# Shaping a minibinder for a DUF2958 protein

The target is a bacterial DUF2958 domain-containing protein.

Target sequence: MSHLATPEFKKLFENYPFYSQEGNKDPVVVVKLFDTYGSATWYLTEYSEVENNAFGYVTGLSHDEWGYVSLTELESIMLAPQVPRIERDMYFESVKFSELKLKKAC

Starting binder: QARFGGEPESPEEMKRILEAALAKFFANQILALKKARGEGASLEQLMALLERDPRLRDYLKDPELRRAIATYARERARAVGVENLDGQ

Structure prediction before any mutation:
């Protein structure tokens, strides 16, 4: 049922709960999610299983920005019957945020 | 602007966008299966595994979608350094 917040996904964040990287100017990006239909990409750095909510950097929308995102909401977005729209990049390996060479939010 | 922001371009354009998105979804599933099964799994073998899923099977009957999936999967595999997807 949960195709994003799987046991493996949760294991990847075992050392990265909310606020674990607060004040880190170059946090570790643990997971990358992407929109198959549009251009949005989520670079997630922290996760809370209790809320099923993550914190990360979102690109590919009007503005690139840090923020919270609900895994429950992302999992509910469908492209077609039985085909979810948002996917996890299974070959993404954790890296420091600066190594992604993205446009900074500010 | 309005062309991308909320107005449909045409039935043909909307179909093309949807087919590309479906190809990305299935290519992602193929690459996830490739990672889980290790070396040796060909694109054809991975497609056959996806066809066993009754929720997805009917999508994979479309030969145009299958070609798009193969194209996208090979492009993604090259980008992430995955070998043995055959490249052929």
């Amino acid at each position: 049922m949960s195709h994003l917040a799987t046991p493996e996904f949760k294991k990847l964040f075992e050392n990265y709960p909310f606020y674990s990287q607060e004040g880190n100017k170059d946090p570790v990006v643990v997971v990358k999610l992407f929109d198959t239909y549009g251009s949005a990409t989520w670079y997630l750095t922290e996760y809370s299983e209790v809320e099923n909510n993550a914190f990360g950097y979102v690109t590919g929308l009007s503005h690139d920005e840090w923020g919270y995102v609900s895994l429950t909401e992302l999992e509910s977005i469908m492209l077609a019957p039985q085909v979810p729209r948002i996917e996890r990049d299974m070959y993404f390996e954790s890296v420091k945020f600066s190594e992604l060479k993205l446009k900074k939010a500010c | 602007q309005a062309r991308f922001g909320g107005e449909p371009e045409s039935p043909e354009e909307m179909k093309r966008i949807l087919e590309a998105a479906l190809a990305k979804f299935f290519a992602n599933q193929i690459l996830a299966l490739k990672k889980a099964r290790g070396e040796g799994a060909s694109l054809e073998q991975l497609m056959a595994l996806l066809e066993r899923d009754p929720r997805l099977r009917d999508y994979l009957k479309d030969p145009e979608l299958r070609r798009a999936i193969a194209t996208y999967a090979r492009e993604r595999a090259r980008a992430v350094g995955v070998e043995n997807l055959d490249g052929q």

Every structure and every effect on binding described here is computed, not measured.

## The first helix and the target's Thr36–Tyr37 loop

Problem 1: Binder Ala21 rests against target Thr36, Tyr37 and Leu79, while binder Glu83 has no lasting target contact. What do Ala21Gly and Glu83Lys do together?

Solution: Predicted affinity holds about level, so the starting design remains the baseline. Gly21 only grazes target Thr36 and Leu79, and Lys83 finds no steady partner. The alanine's methyl group appears dispensable.

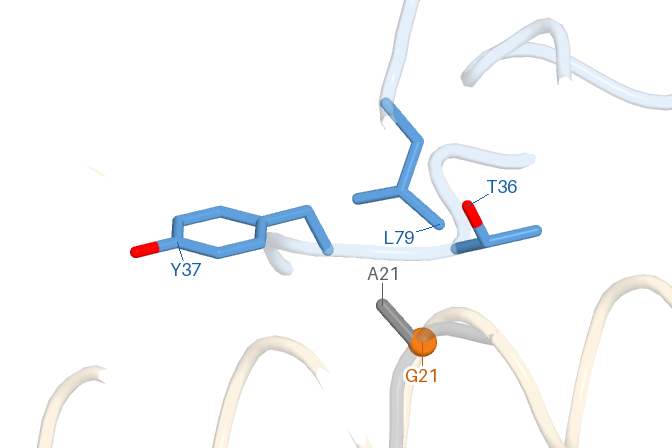
Ala21Gly beside target Thr36, Tyr37 and Leu79, with the old side chain gray, the new residue orange and target residues blue. In every panel, a dashed line is a polar contact in that particular model; only those that persist from model to model count as bonds in the text.

Problem 2: Binder Met14 makes no steady target contact. What if Met14Glu accompanies Ala21Gly, again removing the methyl that meets target Thr36, Tyr37 and Leu79?

Solution: Predicted affinity rises, and both substitutions enter the baseline. Glu14 brushes target Tyr37, and Gly21 behaves as before. Comparison with the previous round points toward the glutamate, although so faint a contact hardly explains the gain.

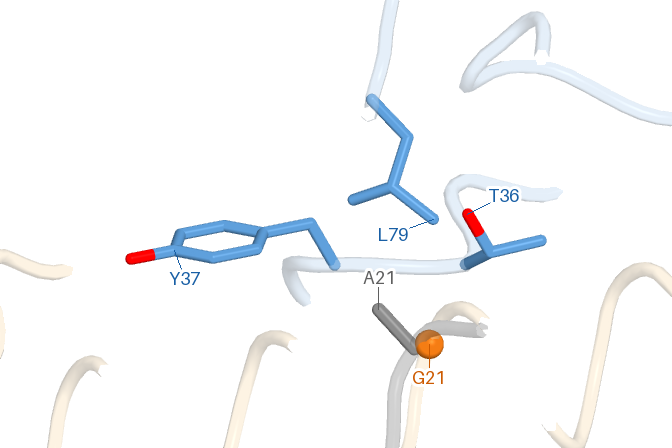
Ala21Gly with target Thr36, Tyr37 and Leu79.

Problem 3: Binder Gly21 skims target Thr36 and Leu79, and binder Lys34 just reaches target Tyr91. How do Gly21Gln and Lys34Phe fare?

Solution: Predicted affinity falls sharply, and both are discarded. The binder cannot be placed reliably. Glutamine may crowd the spot where the helix approaches the target, but the phenylalanine could also be responsible.

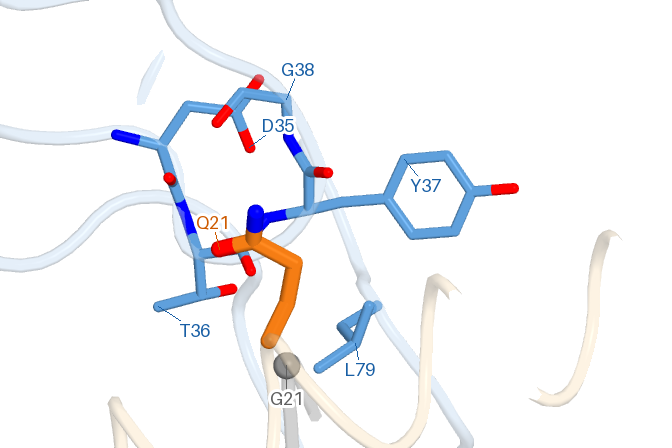
Gly21Gln laid onto the earlier pose, near target Thr36, Tyr37 and Leu79.

## Around target Glu87 and Tyr91

Problem 4: Binder Lys24 leans on target Thr36. Binder Leu31 lies against target Tyr91 and hydrogen-bonds to it through the backbone. What follows from Lys24Gln with Leu31Tyr?

Solution: A large fall in predicted affinity leaves the baseline unchanged. Gln24 only brushes target Phe34 and Thr36, while Tyr31 meets target Met90 instead of Tyr91. Binder Arg76 picks up target Tyr91, but binder Phe25 and Gln29 lose contacts with target Glu87, and binder Asn28 leaves target Phe34. The pair seems to unsettle the helix's fit.

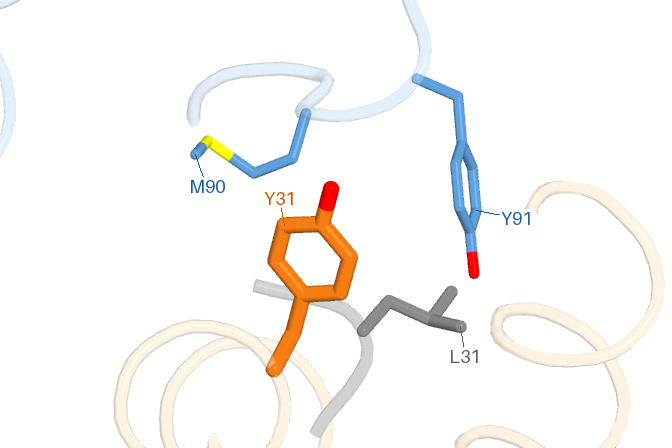
Leu31Tyr beside target Met90 and Tyr91.

Problem 5: Binder Asn28 touches target Phe34 and hydrogen-bonds to target Glu87 and the Arg88 backbone. Binder Glu14 grazes target Tyr37. What about Glu14Met with Asn28His?

Solution: Predicted affinity falls steeply, and neither is kept. Met14 has no steady contact, and His28 retains target Phe34 without the hydrogen bonds. The pose shifts, separating binder Phe4 from target Trp42 and Ile77, and binder Ala32 from target Met90. Histidine's ring probably cannot reproduce the amide's geometry, though losing Glu14 may contribute.

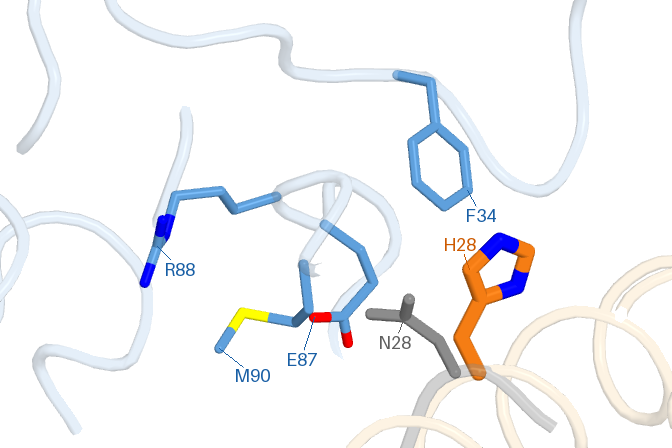
Asn28His among target Phe34, Glu87, Arg88 and Met90.

Problem 6: Binder Phe25 lies across target Val83, Pro84 and Glu87. Does adding a hydroxyl through Phe25Tyr matter?

Solution: Predicted affinity hardly moves, so phenylalanine stays. Tyrosine covers the same residues, suggesting that the shared aromatic ring does the work.

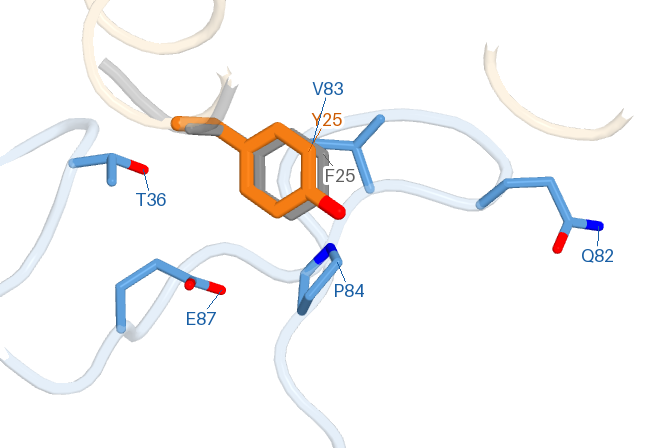
Phe25Tyr against target Val83, Pro84 and Glu87.

Problem 7: Binder Gly21 skims target Thr36 and Leu79, while binder Asn28 engages target Phe34, Glu87 and Arg88. Where do Gly21Ala and Asn28Arg lead?

Solution: The pair is dropped after predicted affinity falls heavily. Ala21 regains its original contacts, and Arg28 touches target Met90 and forms a salt bridge with Glu87. However, binder Gln29 and Leu31 lose their hydrogen bonds to the target, and binder Ala32 loses Met90. The long arginine may gain its contacts at its neighbours' expense.

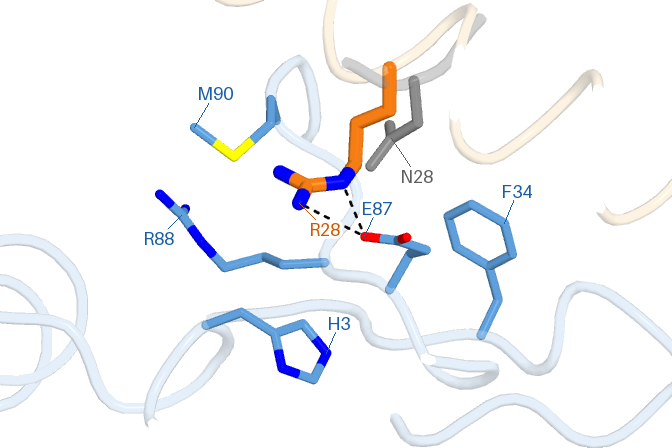
Asn28Arg near target Phe34, Glu87, Arg88 and Met90.

## The binder's loops and the length of its first helix

Problem 8: In the binder's loops, Arg3 grazes target Leu61 and Arg55 rests on target Gln82. What is the effect of Arg3Tyr with Arg55Lys?

Solution: With predicted affinity essentially unchanged, the baseline stands. Tyr3 settles against target Arg85 and Lys55 keeps Gln82, but binder Phe4 loses target Ile77. The gain and loss may cancel.

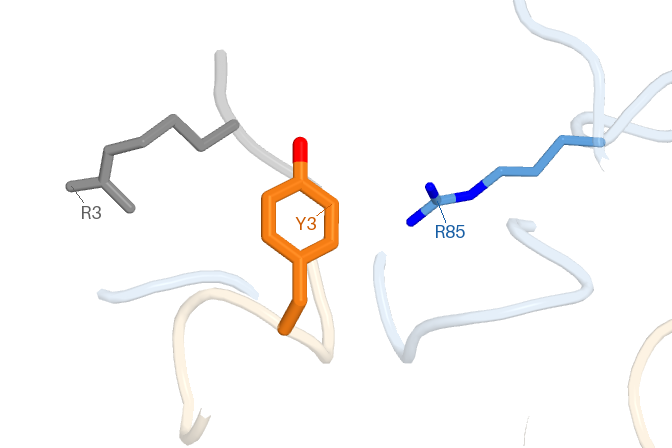
Arg3Tyr beside target Arg85, with the old binder laid onto the new pose.

Problem 9: Binder Lys35 hydrogen-bonds to the target's Met90 backbone and lies along Tyr91, while binder Asn28 bonds to target Glu87 and Arg88. How does Asn28Arg combine with Lys35Tyr?

Solution: Predicted affinity falls a long way, and neither carries forward. No dependable pose emerges, so the new contacts are unknown. Disturbing both sets of hydrogen bonds is a plausible cause.

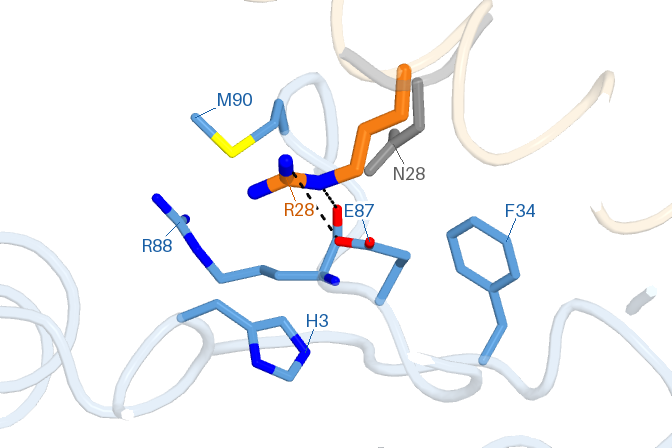
Asn28Arg with target Phe34, Glu87, Arg88 and Met90.

Problem 10: Binder Glu14 brushes target Tyr37, and binder Lys35 engages target Met90 and Tyr91. What happens when Glu14Phe and Lys35Met make both hydrophobic?

Solution: There is a steep fall in predicted affinity, so the charged residues stay. Phe14 presses against target Tyr37, and Met35 against Met90 and Tyr91. Methionine cannot donate lysine's hydrogen bond, which may outweigh the added packing, although removing Glu14 could matter too.

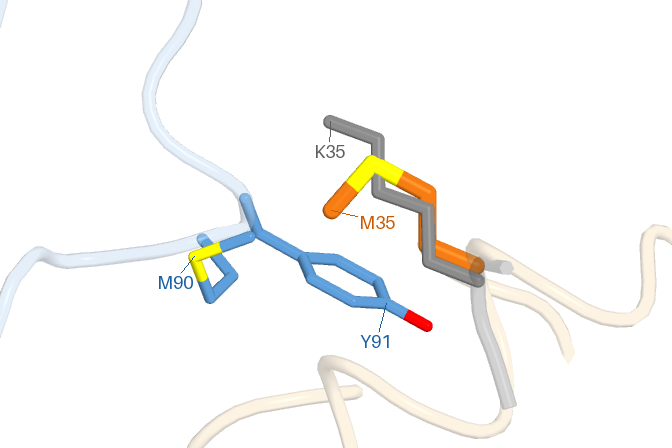
Lys35Met next to target Met90 and Tyr91.

Problem 11: Gly6, in the binder's opening loop, has no steady target contact. What does Gly6Ala do alone?

Solution: Predicted affinity rises, and Ala6 joins the baseline. It nestles against target Tyr37. A methyl group likely suits that aromatic surface, and alanine may also make the loop less flexible.

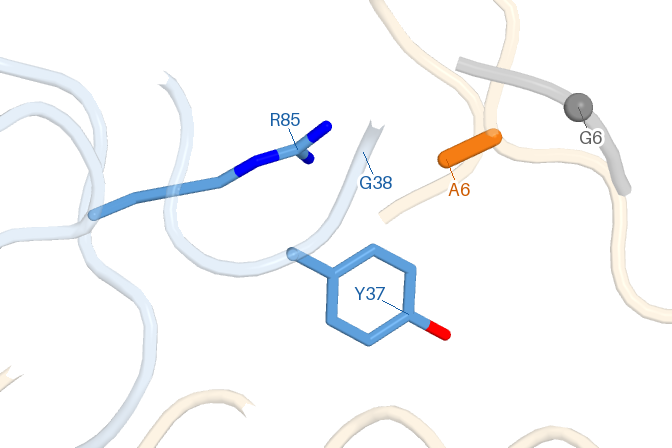
Gly6Ala near target Tyr37, Gly38 and Arg85.

Problem 12: Binder Glu14 lightly touches target Tyr37, as binder Gly21 does target Thr36 and Leu79. What if Glu14Met and Gly21Ala restore the starting residues?

Solution: Predicted affinity falls sharply, and the reversal is rejected. Met14 grazes target Tyr37, Ala21 meets Thr36, Tyr37 and Leu79, and binder Phe4 gains a backbone hydrogen bond to target Arg85. These richer contacts do not explain the loss, but its direction agrees with round 2.

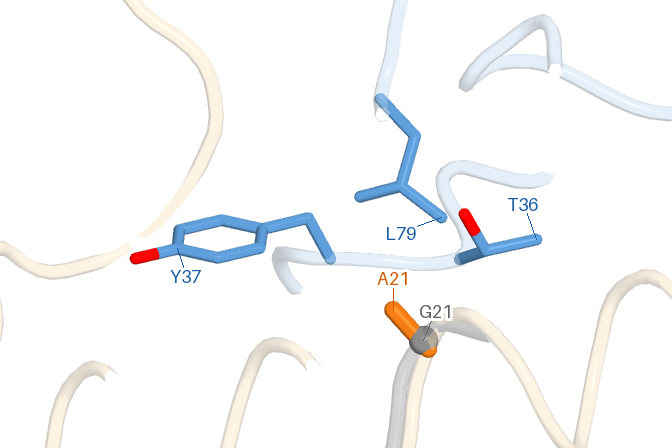
Gly21Ala facing target Thr36, Tyr37 and Leu79.

## The helical face along target Leu79 to Asp89

Problem 13: Binder Ile17 rests on target Tyr37, and binder Gln29 hydrogen-bonds to target Glu87. How does the design respond to Ile17Met with Gln29Arg?

Solution: Both enter the baseline as predicted affinity rises. Met17 keeps the Tyr37 contact, while Arg29 forms a salt bridge with Glu87. Charge pairing is an appealing explanation, but flexible methionine may also fit the ring better, and no round separates them.

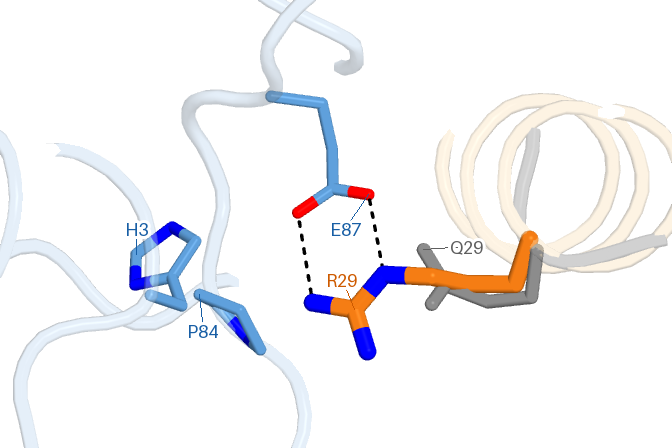
Gln29Arg with target His3, Pro84 and Glu87.

Problem 14: Binder Leu22 sits against target Leu79 and Val83, and binder Leu56 skims target Gln82 and Val83. What comes of Leu22Pro with Leu56Tyr?

Solution: Predicted affinity falls far below the baseline, which is retained. The binder has no reliable placement. Proline lacks the backbone NH that a helix uses and probably distorts this one, though the bulkier tyrosine may share the blame.

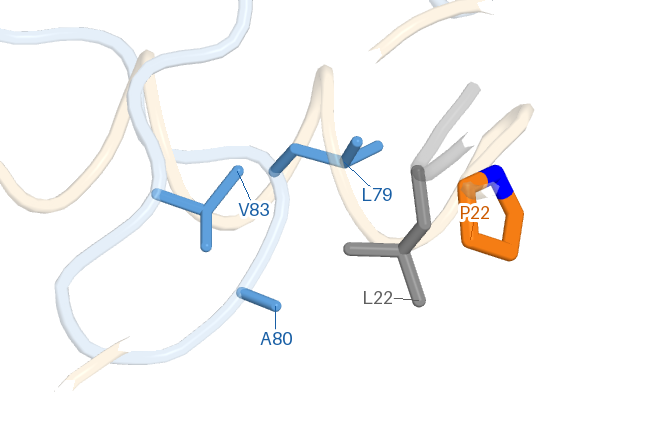
Leu22Pro laid onto the earlier pose, beside target Leu79, Ala80 and Val83.

Problem 15: Binder Lys24 leans on target Thr36. What does Lys24Ile change by itself?

Solution: This single substitution brings a large fall in predicted affinity and is discarded. Ile24 contacts target Phe34 and Thr36, yet binder Ala6, Phe25 and Asn28 lose their packing with target Tyr37, Glu87 and Phe34, respectively. The Phe25 and Asn28 losses also accompany glutamine in round 4, so lysine's reach or charge may help seat the helix.

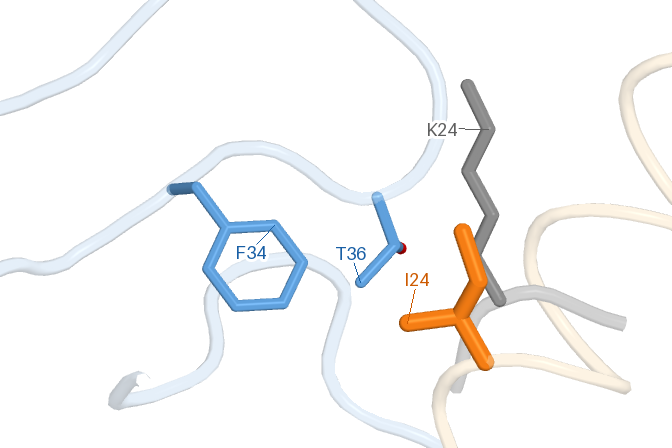
Lys24Ile beside target Phe34 and Thr36.

Problem 16: Binder Phe25 covers target Val83, Pro84 and Glu87, and binder Arg76, on the fourth helix, forms a salt bridge with target Asp89. What results from Phe25Gln with Arg76Gln?

Solution: Predicted affinity falls greatly, and neither is adopted. Gln25 keeps the ring's neighbours, adds target Thr36 and hydrogen-bonds to Glu87, while Gln76 has no steady partner. Losing the aromatic surface, the salt bridge or both could account for the result.

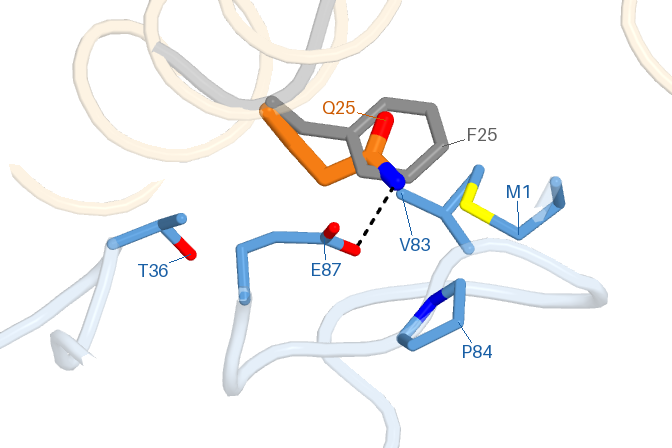
Phe25Gln among target Thr36, Val83, Pro84 and Glu87.

## The whole interface

The best design carries Gly6Ala, Met14Glu, Ile17Met, Ala21Gly and Gln29Arg. Its predicted affinity is far above that of the start, and its interface is modelled with confidence.

Final binder: QARFGAEPESPEEEKRMLEAGLAKFFANRILALKKARGEGASLEQLMALLERDPRLRDYLKDPELRRAIATYARERARAVGVENLDGQ

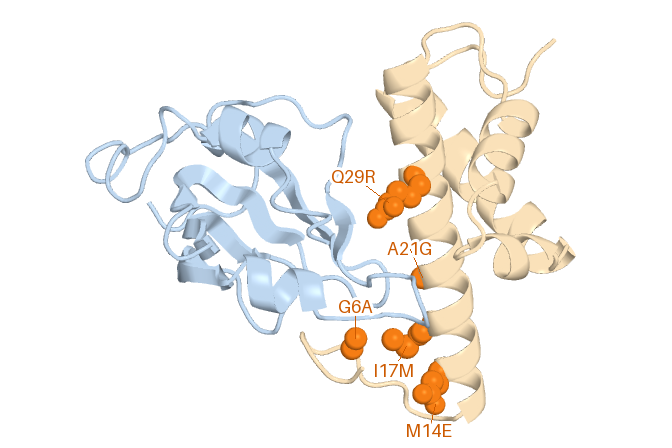
The final complex, with the target pale blue, the binder pale orange and side chains that differ from the start as orange spheres.

The predictions favor a binder whose first helix carries most of the interface. Its nonpolar side chains cover the target's loops: binder Met17 on Tyr37, Leu18 and Leu22 on Leu79, and phenylalanine or tyrosine at 25 over Val83 and Pro84. From outside that helix, binder Phe4 meets target Trp42 and Ile77, a small Ala6 meets target Tyr37, and Tyr59 meets target Ala80 and Val83.

Toward the target's Glu87 to Tyr91 stretch, the favored chemistry is more polar. Binder Asn28 supplies a compact amide, Lys35 reaches the target backbone, and Arg29 and Arg76 pair with target Glu87 and Asp89. Binder Leu31, Val80 and Val82 surround target Tyr91. The predictions also prefer binder Lys24, and Glu14 together with Gly21 despite their light contact.

They argue against isoleucine at binder position 24 and, from paired substitutions only, against larger residues at 21 or 28, proline at 22 and replacing Lys35. A new local contact is a poor guide on its own, since several variants gain one while their neighbours lose hold and predicted affinity falls.